Scientist: The target is an antibiotic biosynthesis monooxygenase from Actinomycetota: MNHLRIAKYDVLKGTSKEVAEVAVGPGGILDIYRSMPGFQAYSLLEIDAITVMGITAWETHEEAEAATRAAAEWVATHLEGRIHRTSNEIGDSLFWEGVMSK

The starting binder is a nanobody: EVQLVESGGGLVQPGGSLRLSCAASGFTFSIVFMSWVRQAPGKGLEWIGRINSDGITGYNPSLKSLVTISRDNSKNTLYLQMNSLRAEDTATYYCARKPLLGSSVFGDSKYYWGQGTTVTVSS

Predicted complex (target, then binder):
Amino acid sequence: MNHLRIAKYDVLKGTSKEVAEVAVGPGGILDIYRSMPGFQAYSLLEIDAITVMGITAWETHEEAEAATRAAAEWVATHLEGRIHRTSNEIGDSLFWEGVMSK
Amino acid sequence: EVQLVESGGGLVQPGGSLRLSCAASGFTFSIVFMSWVRQAPGKGLEWIGRINSDGITGYNPSLKSLVTISRDNSKNTLYLQMNSLRAEDTATYYCARKPLLGSSVFGDSKYYWGQGTTVTVSS
Repeated sequence: MNHLRIAKYDVLKGTSKEVAEVAVGPGGILDIYRSMPGFQAYSLLEIDAITVMGITAWETHEEAEAATRAAAEWVATHLEGRIHRTSNEIGDSLFWEGVMSK
Repeated sequence: EVQLVESGGGLVQPGGSLRLSCAASGFTFSIVFMSWVRQAPGKGLEWIGRINSDGITGYNPSLKSLVTISRDNSKNTLYLQMNSLRAEDTATYYCARKPLLGSSVFGDSKYYWGQGTTVTVSS
């Protein structure tokens, strides 16, 4: 069973692509997620040039909650004033079909 | 006091163009998101698009080909350029400032919007 954390952010300064570069670059949140128990997947969606949606998948609901806290701390230290979270949801997938290619 | 005053509405023929303005005061305009929304008679609010502090925009996909949002931070003014107007674009158009939660500089949680300016597209 996958537990997905889905969060939407406004990009107050700069672009969605620049946020993605920080997220996967040195000291980025991707490396933090990879180190956390239960990590399965991460994607950052460009909804438009100033809106992103982060999707992470975890083995347990509690791990998805821990990911939410880790993301908030990382944003507060690395992207303060540049992005603002507008929603955050944790859900259990009722089914999952397919494989996402890189 | 936060004030947003829209202007530039009026009667325009189908296929025509119109530029709306929004004069902003009472806050630091240059560091906030600004948005345009509209409300057709008898309908709900429809989001048009928004613009961040650097002038980068995001649009409602159904309207993206018709509209351009810009800002002039030196004049505290937000703009909406509309082209190829159709009868269904008849609406009252509002500019809005979205709340910026979680920041002491932007600790105001209220949505602000103006009185609106009316655009009528009719032959």

Where do they meet?

Colleague: At target strand residues Asp10, Val11, Asp48, Thr51, His84 and Thr86, and loop residues Leu12 to Thr15, Ala49 and Ile50. Numbering is sequential, without an antibody scheme. Every structure and outcome here is a prediction, not a measurement. Each candidate mutates the best binder so far, the baseline, and only improvements carry forward.

Scientist: True or false: R50F, D54H and I56L would boost predicted affinity.

Colleague: False; it falls sharply, with no reliable pose. In the baseline's CDR2, Arg50 and Asp54 form salt bridges with target Asp10 and Lys13. Losing both charges may be the cost.

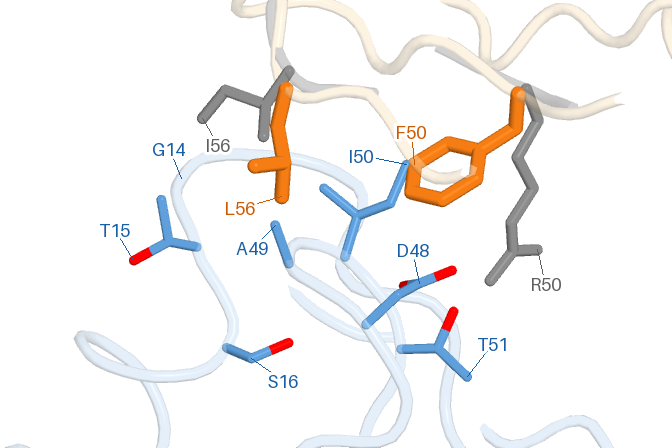
R50F and I56L overlaid on the baseline pose near target Ile50 and Thr51, with old side chains gray, new ones orange and target residues blue. The close-ups each come from a single predicted structure, whose polar contacts are dashed; the text follows the consensus of the predictions, so the two can differ.

Scientist: Is N52L with L101N an upgrade?

Colleague: No, a large predicted downgrade, with no dependable pose. Binder Asn52 hydrogen-bonds to the backbone of target Val11 and Gly14, which leucine's side chain cannot do, though L101N may also matter.

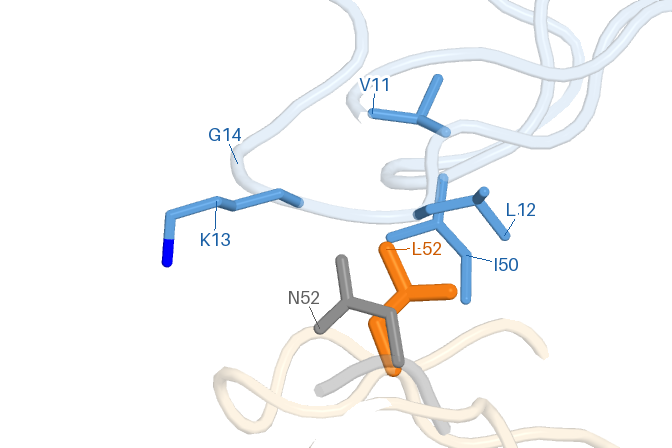
N52L overlaid on the baseline pose near target Val11 and Gly14.

Scientist: Should I expect I56L with L101F to boost binding?

Colleague: No, expect a steep decline. Binder Ile56 rests against target Gly14, Thr15 and Ile50, while CDR3's Leu101 makes a backbone hydrogen bond to target His84. The new pose is uncertain, but both replacements are hydrophobic, suggesting shape matters.

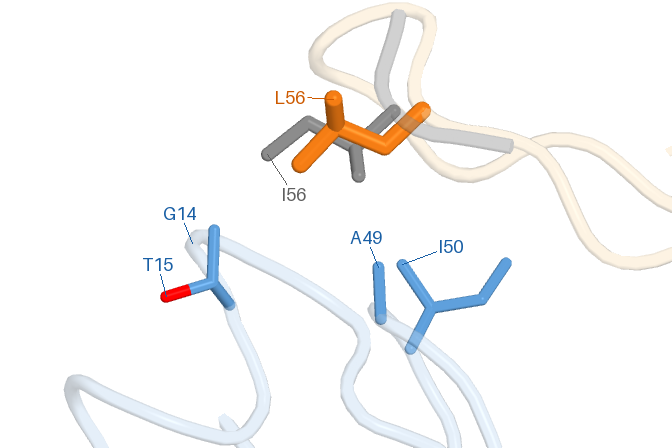
I56L beside target Gly14, Thr15 and Ile50.

Scientist: Suppose R50A, I56S and L100Y were present. Would the binder be poorer?

Colleague: Yes, much poorer in the prediction, and not confidently placed. Alanine cannot keep binder Arg50's bonds to target Asp10 and Thr51, and serine offers less packing surface than isoleucine. Binder Leu100 only grazes target Leu12 beforehand.

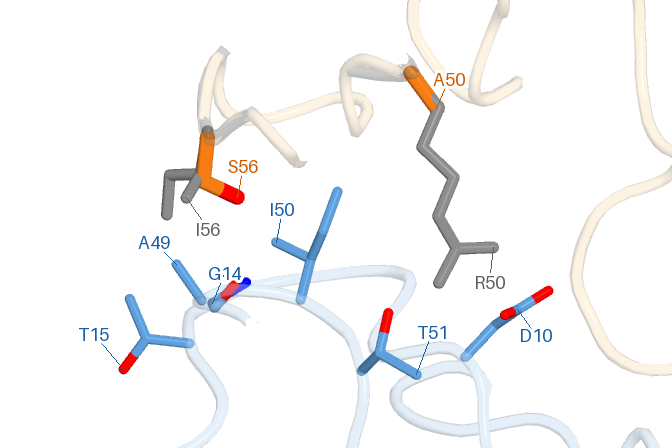
I56S and R50A overlaid on the baseline pose near target Asp10 and Ile50.

Scientist: Do S53G, S103D and G107S strengthen the hold?

Colleague: No, predicted binding weakens and the pose is unclear. Of these binder residues, only Ser53 has steady baseline contacts, hydrogen-bonding twice to target Leu12's backbone. Glycine lacks its hydroxyl and may loosen CDR2.

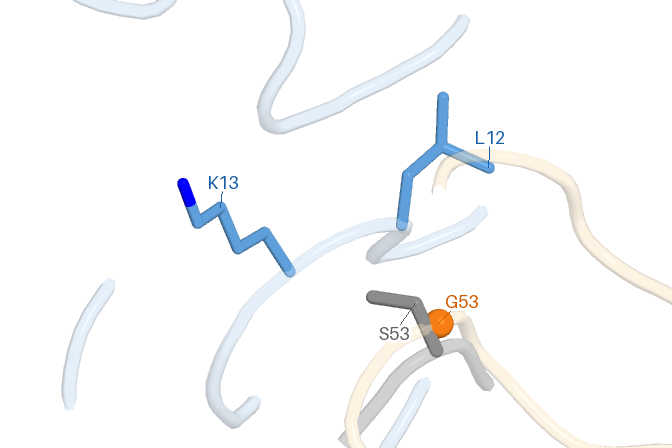
S53G beside target Leu12 and Lys13.

Scientist: How would you classify V32P, F33Y and S53G together?

Colleague: As predicted to reduce affinity, with no settled pose. CDR1's Phe33 lies against target Asp10, Val11, Leu12 and Ile50. Tyrosine adds a hydroxyl there and proline might reshape the loop, but S53G clouds any attribution.

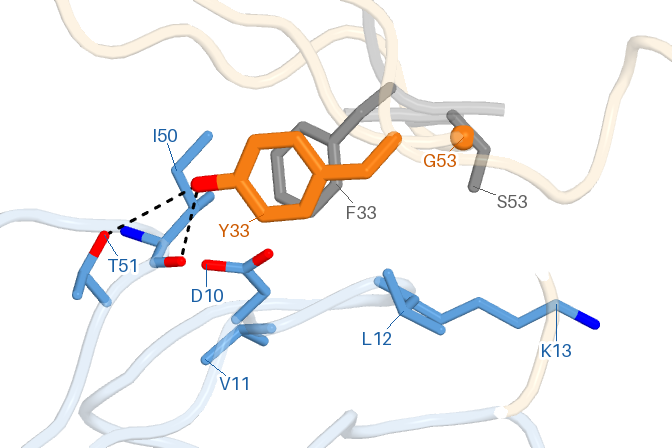
F33Y and S53G near target Asp10, Leu12 and Ile50.

Scientist: True or false: G58D with K98V would raise predicted affinity.

Colleague: False; it drops, and placement is uncertain. Valine cannot keep binder Lys98's salt bridge to target Asp10. Binder Gly58 skims target Asp48, which might repel an aspartate.

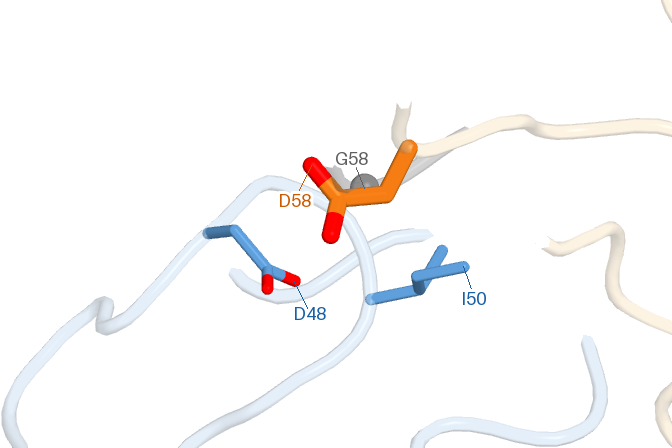
G58D beside target Asp48 and Ile50.

Scientist: Are S53W, I56S and L101Y an upgrade?

Colleague: No, a large computed downgrade, without a trustworthy pose. Tryptophan might crowd target Leu12, while serine probably sacrifices binder Ile56's hydrophobic fit against target Ile50.

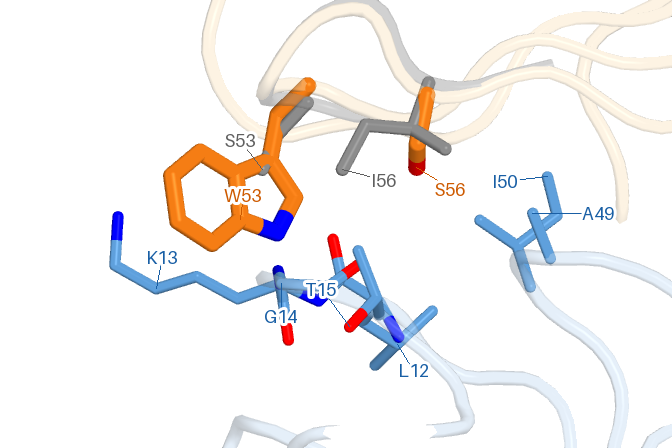
I56S and S53W overlaid on the baseline pose near target Leu12 and Ile50.

Scientist: Should I expect a boost from I56F with G58R?

Colleague: No, expect a large decline. Both add bulk where the baseline meets target Ile50. Crowding could outweigh any attraction between arginine and target Asp48, though no reliable pose confirms this.

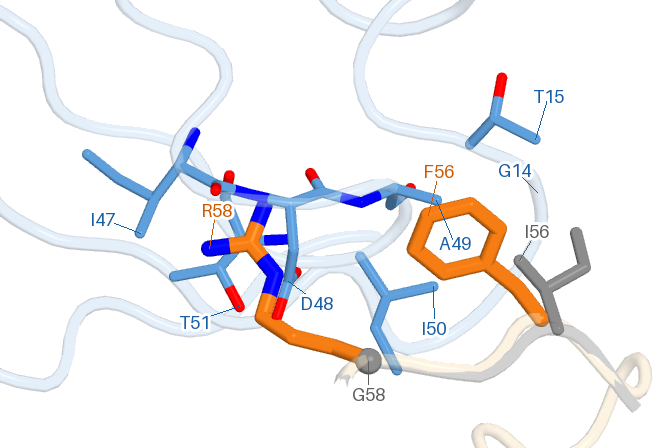
G58R and I56F overlaid on the baseline pose near target Asp48 and Ile50.

Scientist: Suppose just S53G and S103D were present. Would binding suffer?

Colleague: Yes, modelled binding is poorer and the pose unresolved, so the earlier decline doesn't require G107S. Losing binder Ser53's hydroxyl bond to target Leu12 could contribute, as could the added charge.

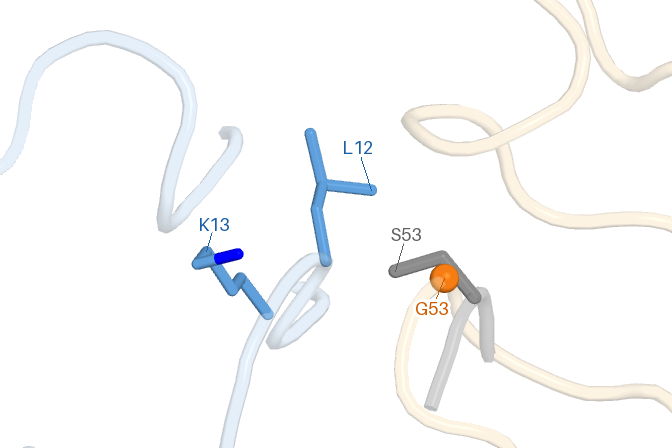
S53G near target Leu12 and Lys13.

Scientist: Does F33V with G58K strengthen the hold?

Colleague: No, it is predicted to weaken, with the new contacts unknown. Valine may cover less of target Leu12 and Ile50 than phenylalanine, or lysine may not fit where glycine does.

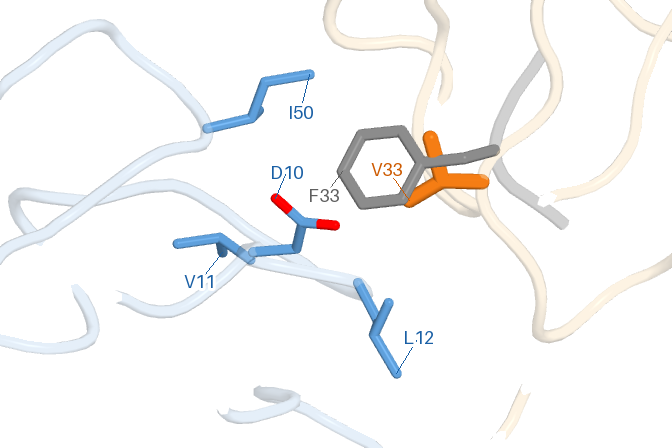
F33V beside target Leu12 and Ile50.

Scientist: Classify N52I with G58N.

Colleague: Strongly affinity-reducing, as modelled, with no clear pose. Like leucine, isoleucine lacks the amide that lets binder Asn52 bond to the target backbone, a plausible shared cause.

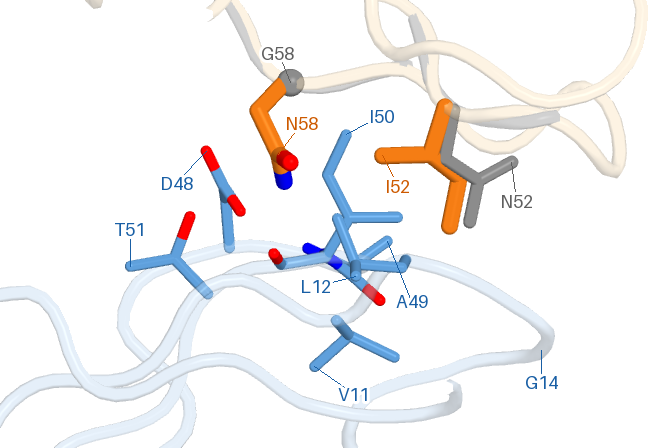
N52I and G58N overlaid on the baseline pose near target Val11, Gly14 and Asp48.

Scientist: True or false: N52I with G58V would boost predicted affinity.

Colleague: False; it plunges, and placement stays doubtful. Polar and hydrophobic replacements for binder Gly58 fare alike, pointing toward Asn52's lost hydrogen bonds, although both candidates also give up glycine.

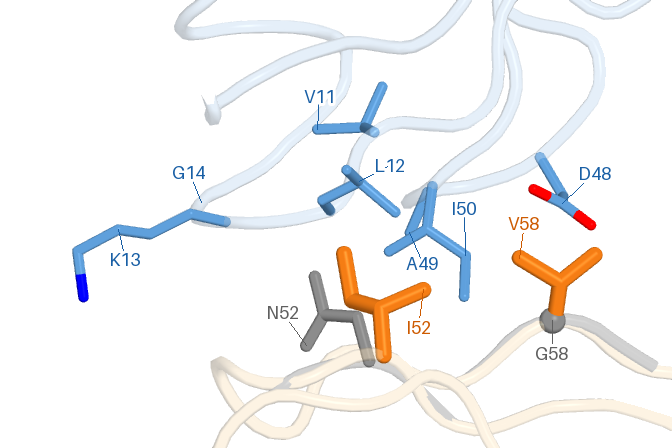
N52I and G58V overlaid on the baseline pose near target Val11, Gly14 and Asp48.

Scientist: Is F33V with T57S an upgrade?

Colleague: No, a predicted sideways move, so the baseline stays. Binder Val33 only brushes target Val11 and Leu12, while Ser57 keeps threonine's faint contact with target Ala49 and Ile50. The aromatic ring seems dispensable, casting suspicion on G58K earlier.

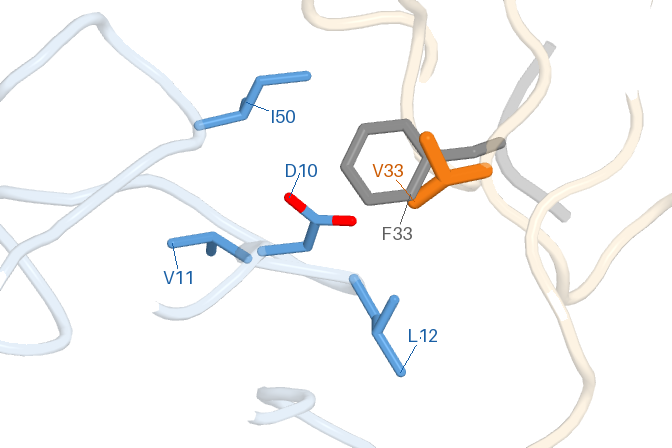
F33V beside target Val11 and Leu12.

Scientist: Should I expect F33M with L101S to boost binding?

Colleague: Yes, a large boost is predicted, and this becomes the baseline. Binder Met33 packs against target Asp10, Leu12 and Ile50, dropping Val11. Binder Ser101 merely grazes target His84, without the backbone hydrogen bond. Flexible methionine may fit better, or serine may suit an exposed position, but the contacts don't explain the gain.

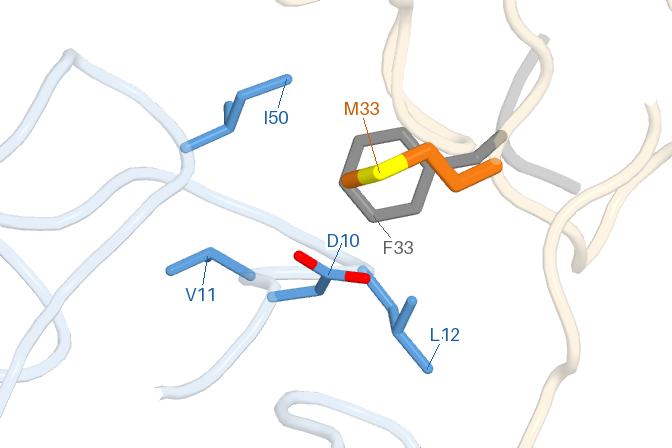
F33M beside target Asp10, Leu12 and Ile50.

Scientist: Suppose M33F, S101L and S103D were present. Would the binder be poorer?

Colleague: Yes, far poorer, as computed. Binder Phe33 regains target Val11, Leu101 only brushes target Leu12 and His84, and Asp103 finds no steady partner. This undoes both retained mutations, supporting their joint value, although S103D may contribute.

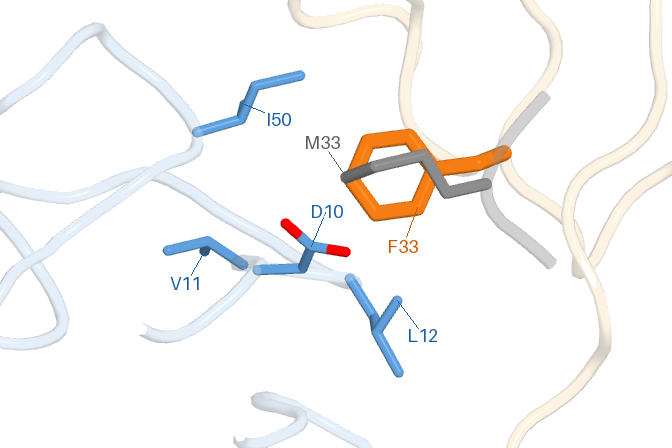
M33F beside target Val11, Leu12 and Ile50.

Scientist: Do I56V, G58L and G102S strengthen the hold?

Colleague: No, predicted binding weakens. Binder Val56 keeps target Ile50 but loses Gly14 and Thr15, while binder Leu58 and Ser102 gain packing against target Asp48 and Thr86, respectively. Binder Arg50 switches its salt bridge from target Asp10 to Asp48, and binder Asp54 loses its bridge to target Lys13. The new contacts apparently don't repay those losses.

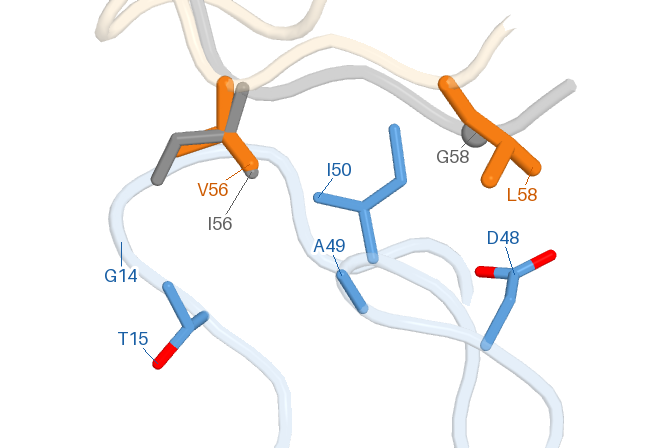
I56V and G58L near target Thr15, Asp48 and Ile50.

Scientist: Classify I31D, M33A and S101D together.

Colleague: Strongly affinity-reducing in the prediction. None of the three new residues holds steady contact, so binder Met33's packing is gone. Binder Asp54 loses its bridge to target Lys13, though binder Arg50 gains a hydrogen bond to target Ile50's backbone. Alanine is probably too short, and the added acids may be unwelcome.

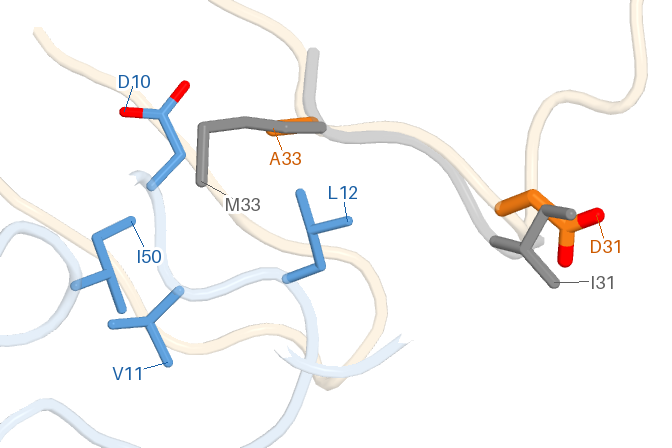
M33A and I31D with target Asp10, Leu12 and Ile50.

Scientist: True or false: S53L, T57A and G107S would boost predicted affinity.

Colleague: True, it rises, making this the baseline. Binder Leu53 loses serine's hydroxyl bond but keeps the backbone-to-backbone bond with target Leu12, and now nestles against Leu12 and Lys13. Binder Ala57 still skims target Ala49 and Ile50, and binder Ser107 has no steady contact. The added hydrophobic packing is the likeliest cause, though it isn't isolated.

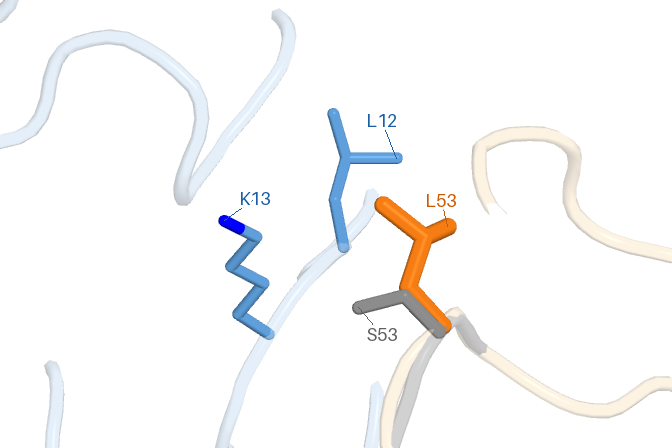
S53L beside target Leu12 and Lys13.

Scientist: Which design is best overall?

Colleague: The one carrying F33M, S53L, T57A, L101S and G107S: EVQLVESGGGLVQPGGSLRLSCAASGFTFSIVMMSWVRQAPGKGLEWIGRINLDGIAGYNPSLKSLVTISRDNSKNTLYLQMNSLRAEDTATYYCARKPLSGSSVFSDSKYYWGQGTTVTVSS

It is predicted to bind far better than the start, with moderate confidence in its interface.

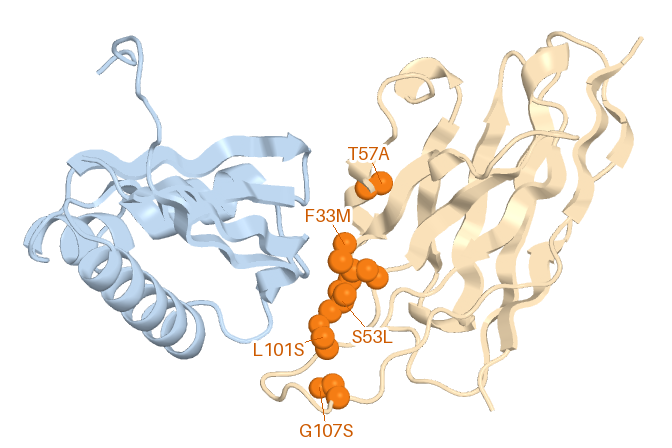
The final complex, target pale blue and binder pale orange, with side chains changed from the start as orange spheres.

Scientist: What does this target want from a binder?

Colleague: The predictions favor polar anchors surrounded by medium-sized hydrophobic side chains. Keep binder Arg50 and Lys98 positive for target Asp10, and binder Asn52's amide for the backbone of target Val11 and Gly14. Binder Asp54 also bonds to that Gly14 backbone, and ends up packing against target Lys13 without a salt bridge.

For packing, they favor binder Met33 over target Leu12 and Ile50, binder Leu53 along target Leu12 and Lys13, and binder Ile56 between the target's two loops, with a small, polar serine at binder position 101.

They disfavor candidates that remove the anchoring charges, make binder position 52 hydrophobic, replace Ile56 or enlarge Gly58. Because the mutations come in groups, each single-position preference remains an inference.